Mutating a nanobody against a bacterial cytoplasmic protein

The starting design is a nanobody (VHH) that meets its target, a bacterial cytoplasmic protein or one domain of it, with its CDR loops and some framework.

Target sequence: MVIYDPEYLQQAHRASIFHKTQIEQSDICGCFYCLGIFYPDGILEWTDQENSAGETAWCPLCAMDAVIGSASGFPVTDRGFLIQMNAKWFSSDDDDETDE

Starting design: QWQLVESGGGLVQAGGSLRLSCTASGFTFITFSMGWYRQTAGNEREWVAFIASGGIIRYADSVEGRFTISRDNAKNTVYLQMNSLKPEDTAVYYCAAVGADYDIYRIIRYWGQGTPVTVSS

Folding the sequences together gives this model.
Amino acid sequence: MVIYDPEYLQQAHRASIFHKTQIEQSDICGCFYCLGIFYPDGILEWTDQENSAGETAWCPLCAMDAVIGSASGFPVTDRGFLIQMNAKWFSSDDDDETDE
Amino acid sequence: QWQLVESGGGLVQAGGSLRLSCTASGFTFITFSMGWYRQTAGNEREWVAFIASGGIIRYADSVEGRFTISRDNAKNTVYLQMNSLKPEDTAVYYCAAVGADYDIYRIIRYWGQGTPVTVSS
């Protein structure tokens, strides 16, 4: 299993918001909250409609704003990547901060 | 075969309340996320509320504070409690069930037949 360094995972988090254009250019998406992997056409709901940097996808399965598209260049179909992102941002035992 | 059956719609005066129900069968309800949508003639369906299988709840801005979504997994039923109804809430309300086919990375979405709600002034 590839181990991702924390700085790489920090950068990947920025690809989970204000990203409608990038998601629409992606072949595949991953959610690092529920670990779901799905085609972008499964996304029906968006938030941050007023943001000039773009809208943010809600995961169609769990409703978290934790979706990253493959056009970001991050390995969104690697379960190890999604699991390590989940651990960094949504750990149940840590005082992790969540960016919404 | 799967089925979603909505009930509880009707005619109500502005300021009133209605409770919609949607009973599911033919799929494993507890693994599906559930939502409510509404549609007026000539327009696309509008999302109203969503309750994920994991418990996350979201509302459209136009209904937040007035509508409450809930689910009873023992009864395979999702509810929409609609309070402080406005004429703008007049629509056909649709139940939706959302799951995944992980073998092919597809989102599965099932729709009910709809229950009409009319809010009169």

Numbering runs sequentially along each chain, not by an antibody scheme. In CDR3, Y105 lies against target I28 and the strand region I37 to Y39, while I107 bridges target F38, G42, P60 and L61. CDR1 and CDR2 meet the target loop from W58 to M64, where binder S33 and R58 hydrogen-bond to the backbone. Framework W47 rests on target E45 and W58.

All structures and binding effects here are model predictions, and experiments might show otherwise. Each round mutates the best design so far, called the baseline.

Problem 1. Does the CDR3 variant R106P+R109D lose affinity for the target?

Solution. Yes, predicted affinity falls, and both mutations are dropped. Aspartate gives up the arginine's contact with target L44, and proline only grazes target Y39. Binder Y105 loses its backbone hydrogen bond with Y39, perhaps because proline constrains the loop. New contacts from binder Y102 to target G36 and R79 do not compensate.

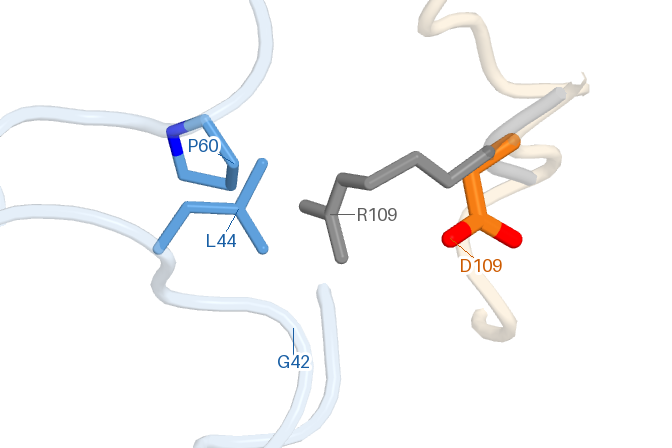
R109D is shown with the old side chain gray, the new one orange, and target G42, L44 and P60 blue. Only one of the repeated predictions is pictured each time, with dashes for its possible hydrogen bonds; some don't hold up in repeat predictions, and the text doesn't count them.

Problem 2. Will the target be bound less tightly after V98I in CDR3?

Solution. No, about equally tightly in the model, so valine stays. Valine brushes target P60, whereas the longer isoleucine rests on target L44, a hydrophobic contact that apparently adds little.

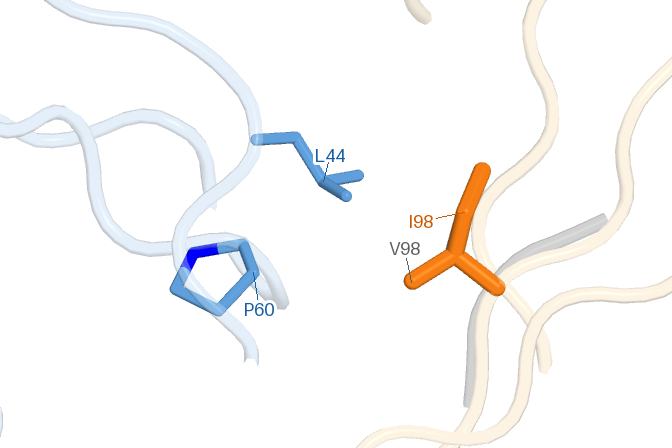
V98I is shown with target L44 and P60.

Problem 3. Does R106Y in CDR3 raise, lower or preserve binding?

Solution. It preserves predicted binding, and the baseline stands. Arginine has no stable partner here, while tyrosine lies against target Y39. An added contact need not bring an added benefit.

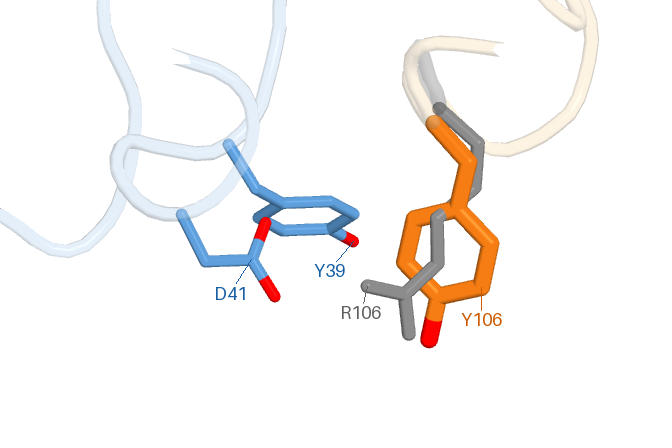
R106Y is shown with target Y39 and D41.

Problem 4. Does F50M+I107V, in CDR2 and CDR3, cost affinity?

Solution. No, computed affinity holds, though neither mutation is adopted. Methionine keeps the phenylalanine's contact with target A63. The shorter valine retains target F38, G42 and P60 but loses L61, while binder V98 settles against P60, possibly offsetting the loss.

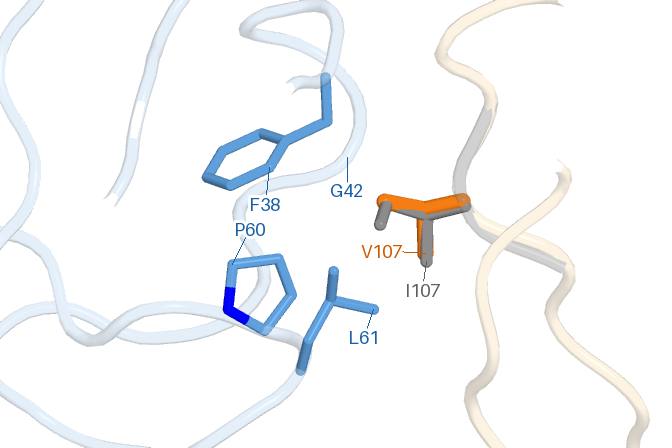
I107V is shown with target F38, G42, P60 and L61.

Problem 5. Will the target be held less tightly after G99V in CDR3?

Solution. No, the predicted hold is much the same, and glycine stays. Either residue only skims target L61, and a new contact between binder F50 and L61 brings no evident advantage.

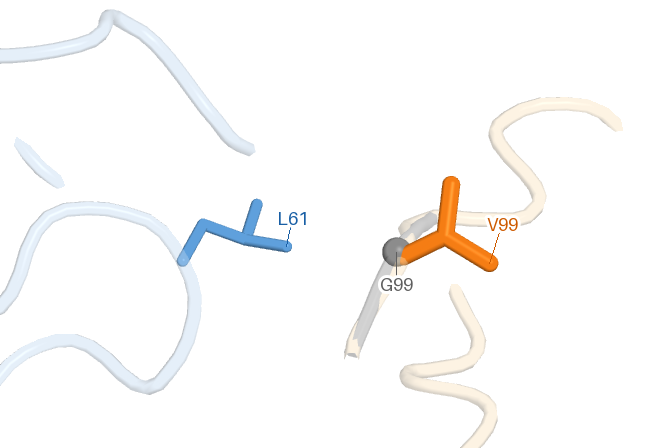
G99V is shown with target L61.

Problem 6. Does S33H in CDR1 raise, lower or preserve binding?

Solution. It lowers predicted binding sharply and is discarded. Serine hydrogen-bonds to the backbone of target L61. With histidine, the nanobody cannot be placed reliably, so contacts cannot explain the result. A rigid, polar ring may fit poorly against this loop.

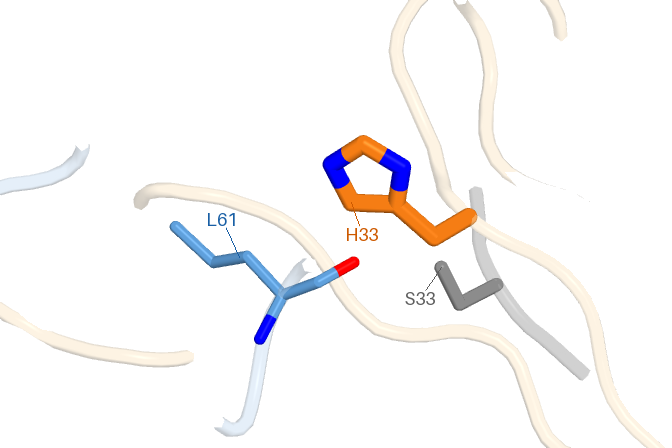
S33H is shown with target L61.

Problem 7. Does the CDR3 variant R106E lose affinity?

Solution. No, modelled affinity is preserved, and the baseline is unchanged. Glutamate leans on target Y39, binder F50 gains target L61, and binder I56 leaves target A63. Tolerance of a charge reversal suggests that charge matters little at binder position 106.

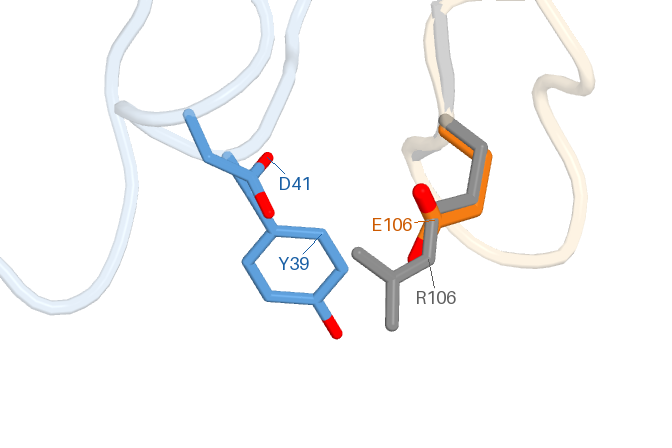
R106E is shown with target Y39 and D41.

Problem 8. Will the target be bound less tightly after R109H in CDR3?

Solution. No, more tightly by prediction, and R109H enters the baseline. Histidine keeps the contact with target L44, fits against target G42 and hydrogen-bonds to its backbone. Glycine leaves its backbone accessible, which may suit a compact ring that can both pack and hydrogen-bond. Elsewhere, binder F50 gains target L61 and C62, binder V98 gains target P60, and binder I56 loses target A63.

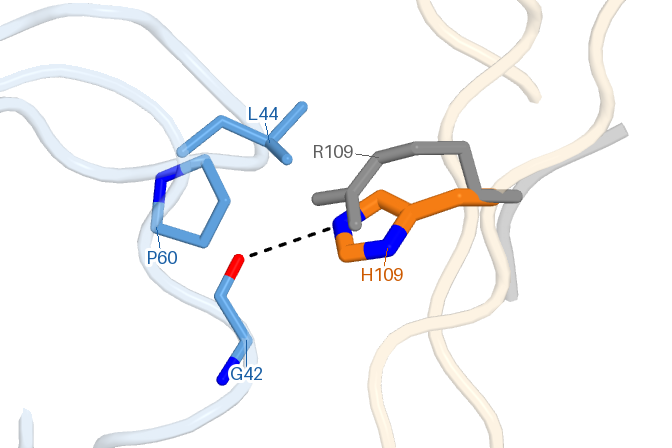
R109H is shown with target G42, L44 and P60.

Problem 9. With H109 in place, does V98I raise, lower or preserve binding?

Solution. It preserves computed binding, and valine again stays. Both side chains sit against target P60, so the extra carbon appears to offer nothing new.

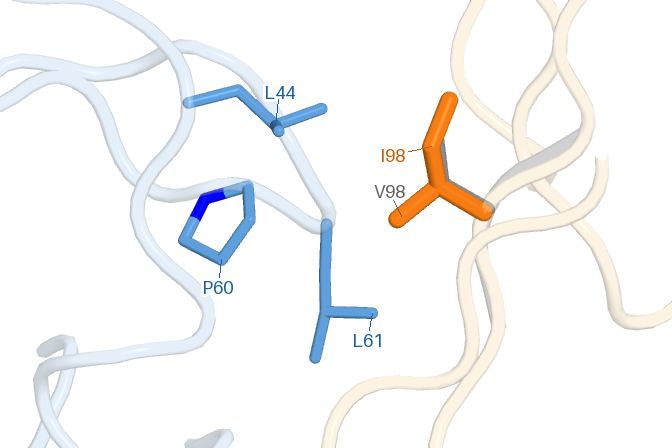
V98I is shown with target L44, P60 and L61.

Problem 10. Does the CDR3 variant Y105R+R106A lose affinity?

Solution. Yes, predicted affinity drops, and the pair is rejected. R105 keeps target I28 and I37 and the backbone bond with Y39, but no longer packs against F38 and Y39. Binder residue 106 has no lasting contact before or after. The missing aromatic ring is therefore the likelier cause, although this round does not isolate it.

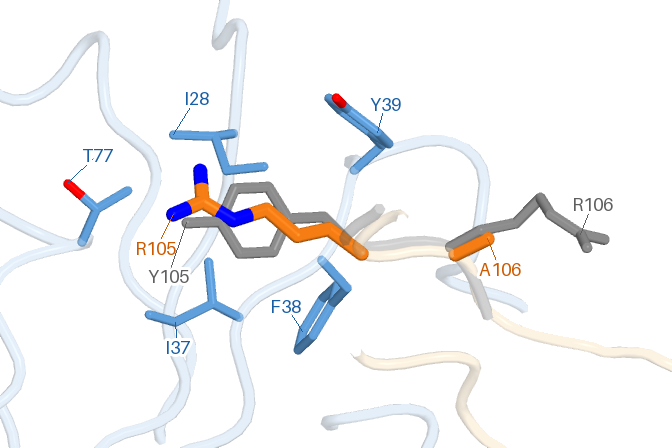
Y105R+R106A is shown with target I28, I37, F38, Y39 and T77.

Problem 11. Will the target be held less tightly after S33M+I104T, in CDR1 and CDR3?

Solution. No, far more tightly in the model, and both mutations join the baseline. Methionine trades serine's hydrogen bond for packing against target P60, L61 and A63, a nonpolar patch that plausibly suits a flexible hydrophobic chain. Threonine gives up a faint touch on target Y39. Binder F50 shifts from target L61, C62 and A63 to L44 and E45, and framework Y37 gains a hydrogen bond to target E45. This round alone cannot divide the credit between the mutations.

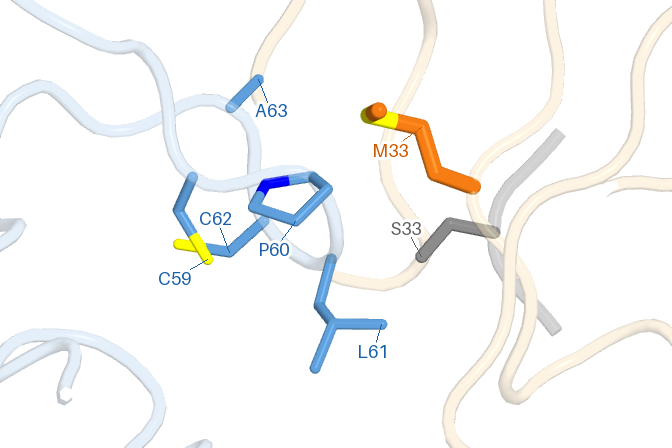
S33M is shown with target C59, P60, L61, C62 and A63.

Problem 12. Does Y105F in CDR3 raise, lower or preserve binding?

Solution. It preserves predicted binding, and tyrosine stays. Phenylalanine covers the same target residues, I28, I37, F38 and Y39, and keeps the backbone bond, so the hydroxyl looks dispensable.

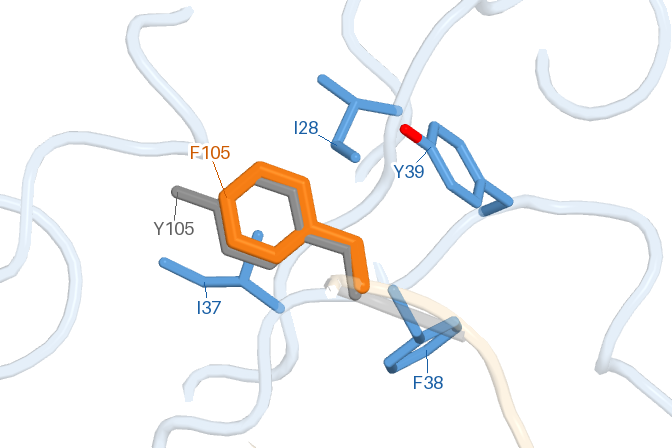
Y105F is shown with target I28, I37, F38 and Y39.

Problem 13. Does the CDR1 variant I30S lose affinity?

Solution. No, expected affinity is about the same, and the baseline stands. Neither residue makes a persistent contact with the target, which probably explains why so different a side chain is tolerated.

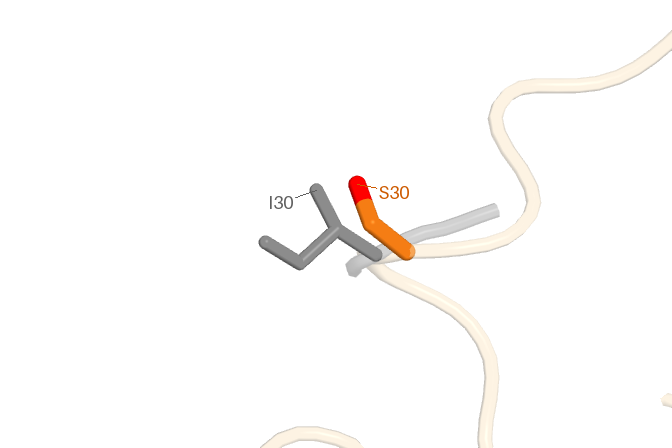
I30S is shown with no target residue near enough to draw.

Problem 14. Will the target be bound less tightly after Y105R+R106A on the present baseline?

Solution. Yes, less tightly by prediction, and the pair is again rejected. R105 touches target I37 and Y39 but loses I28, F38 and the backbone bond. Binder R106 rests on target Y39 in this baseline, and alanine hardly reaches it, so both mutations may contribute.

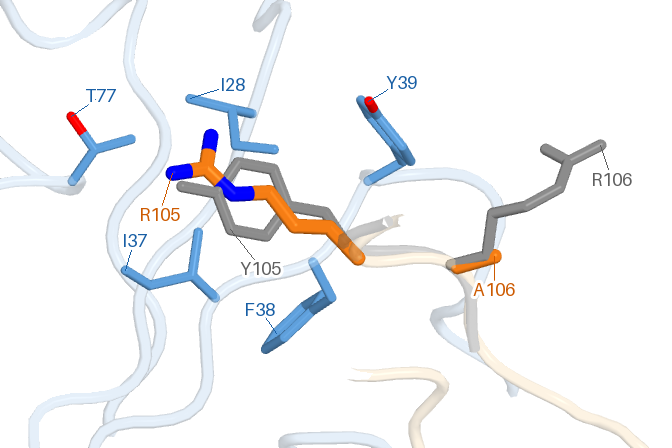
Y105R+R106A is shown with target I28, I37, F38, Y39 and T77.

Problem 15. Does the CDR1 reversion M33S raise, lower or preserve binding?

Solution. It lowers modelled binding, so methionine stays. Serine recovers its bond to the backbone of target L61 but forfeits the packing on P60, L61 and A63. Binder F50 returns from target L44 and E45 to A63, which binder I56 releases. Because binder T104 remains, this round isolates a contribution from methionine, probably through both its own packing and the placement of F50.

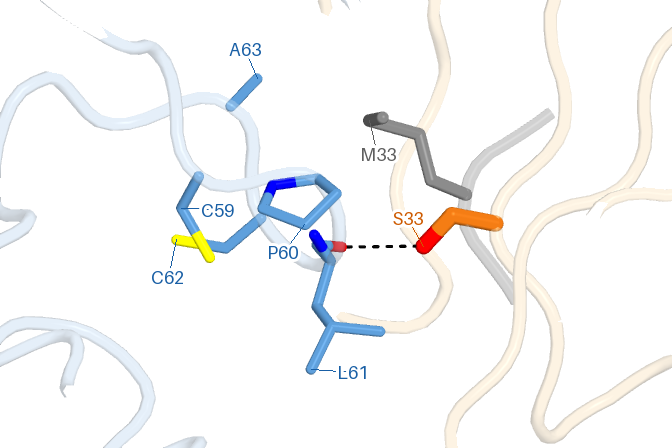
M33S is shown with target C59, P60, L61, C62 and A63.

Problem 16. Does the CDR3 variant V98D+Y105T lose affinity?

Solution. Yes, computed affinity falls, and neither mutation is kept. Aspartate leaves target P60 for L44, putting a charge beside a nonpolar side chain. Threonine loses target I28 and the backbone bond with Y39. Binder M33 also loses target L61, and the hydrogen bonds from binder Y37 to target E45 and binder H109 to target G42 disappear. Either mutation could be responsible.

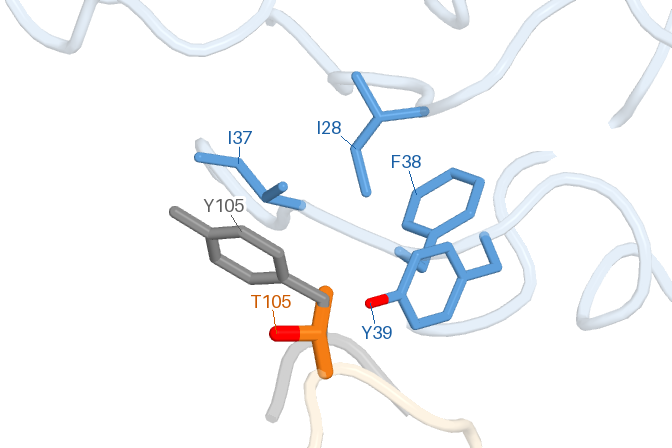
Y105T is shown with target I28, I37, F38 and Y39.

Problem 17. Will the target be held less tightly after F50G in CDR2?

Solution. Yes, the predicted hold weakens, and phenylalanine stays. Glycine has no side chain to replace the ring against target L44 and E45. Binder H109 also loses its bond to target G42, suggesting that the ring helps support other contacts.

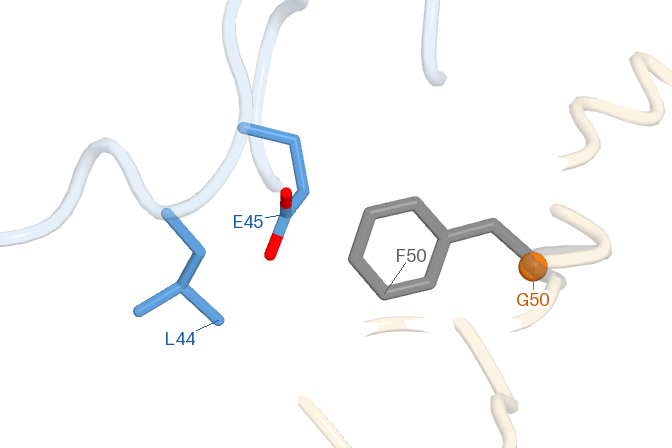
F50G is shown with target L44 and E45.

Problem 18. Does R58L in CDR2 raise, lower or preserve binding?

Solution. It lowers predicted binding, so arginine stays. Leucine touches target W58 and A63 but cannot make arginine's hydrogen bond to the A63 backbone. This site seems to reward a long side chain with a polar tip.

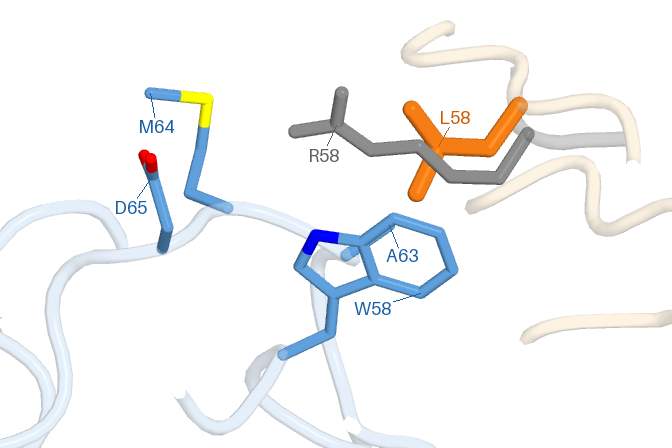
R58L is shown with target W58, A63, M64 and D65.

The best design overall carries S33M+I104T+R109H. It is predicted to bind far better than the start, and its interface is modelled with confidence.

Final design: QWQLVESGGGLVQAGGSLRLSCTASGFTFITFMMGWYRQTAGNEREWVAFIASGGIIRYADSVEGRFTISRDNAKNTVYLQMNSLKPEDTAVYYCAAVGADYDTYRIIHYWGQGTPVTVSS

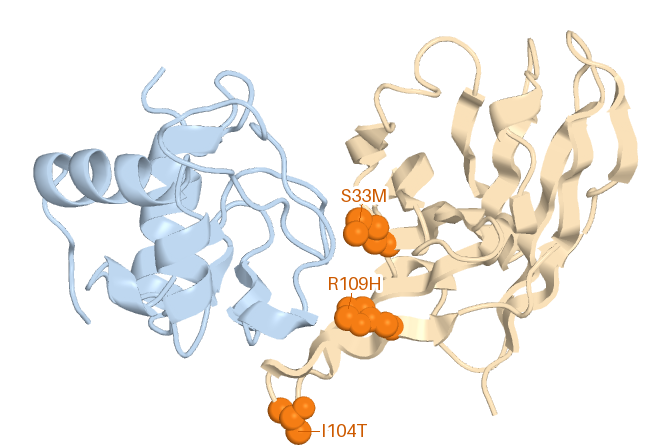
The final complex is shown with the target pale blue, the binder pale orange, and side chains that differ from the start as orange spheres.

What does this target want from a binder? Along the target loop from W58 to M64, the predictions favor a flexible hydrophobic methionine at binder position 33 and a hydrogen-bonding arginine at 58. Around target G42, L44 and E45, they favor histidine at binder position 109 and a bulky nonpolar residue at 50, supported by framework Y37 and W47. Against target I28 and I37 to Y39, they favor an aromatic ring at binder position 105, either tyrosine or phenylalanine, with its backbone bond intact. Nonpolar binder residues 98 and 107 cover target P60 and tolerate the valine and isoleucine swaps tried.

The predictions argue against histidine at binder position 33, glycine at 50 and leucine at 58. Nonaromatic residues at 105, proline at 106 and aspartate at 98 or 109 also look unfavorable, though each appears only in a double mutant. The single mutations tried at binder positions 30, 99 and 106 leave predicted binding about where it is.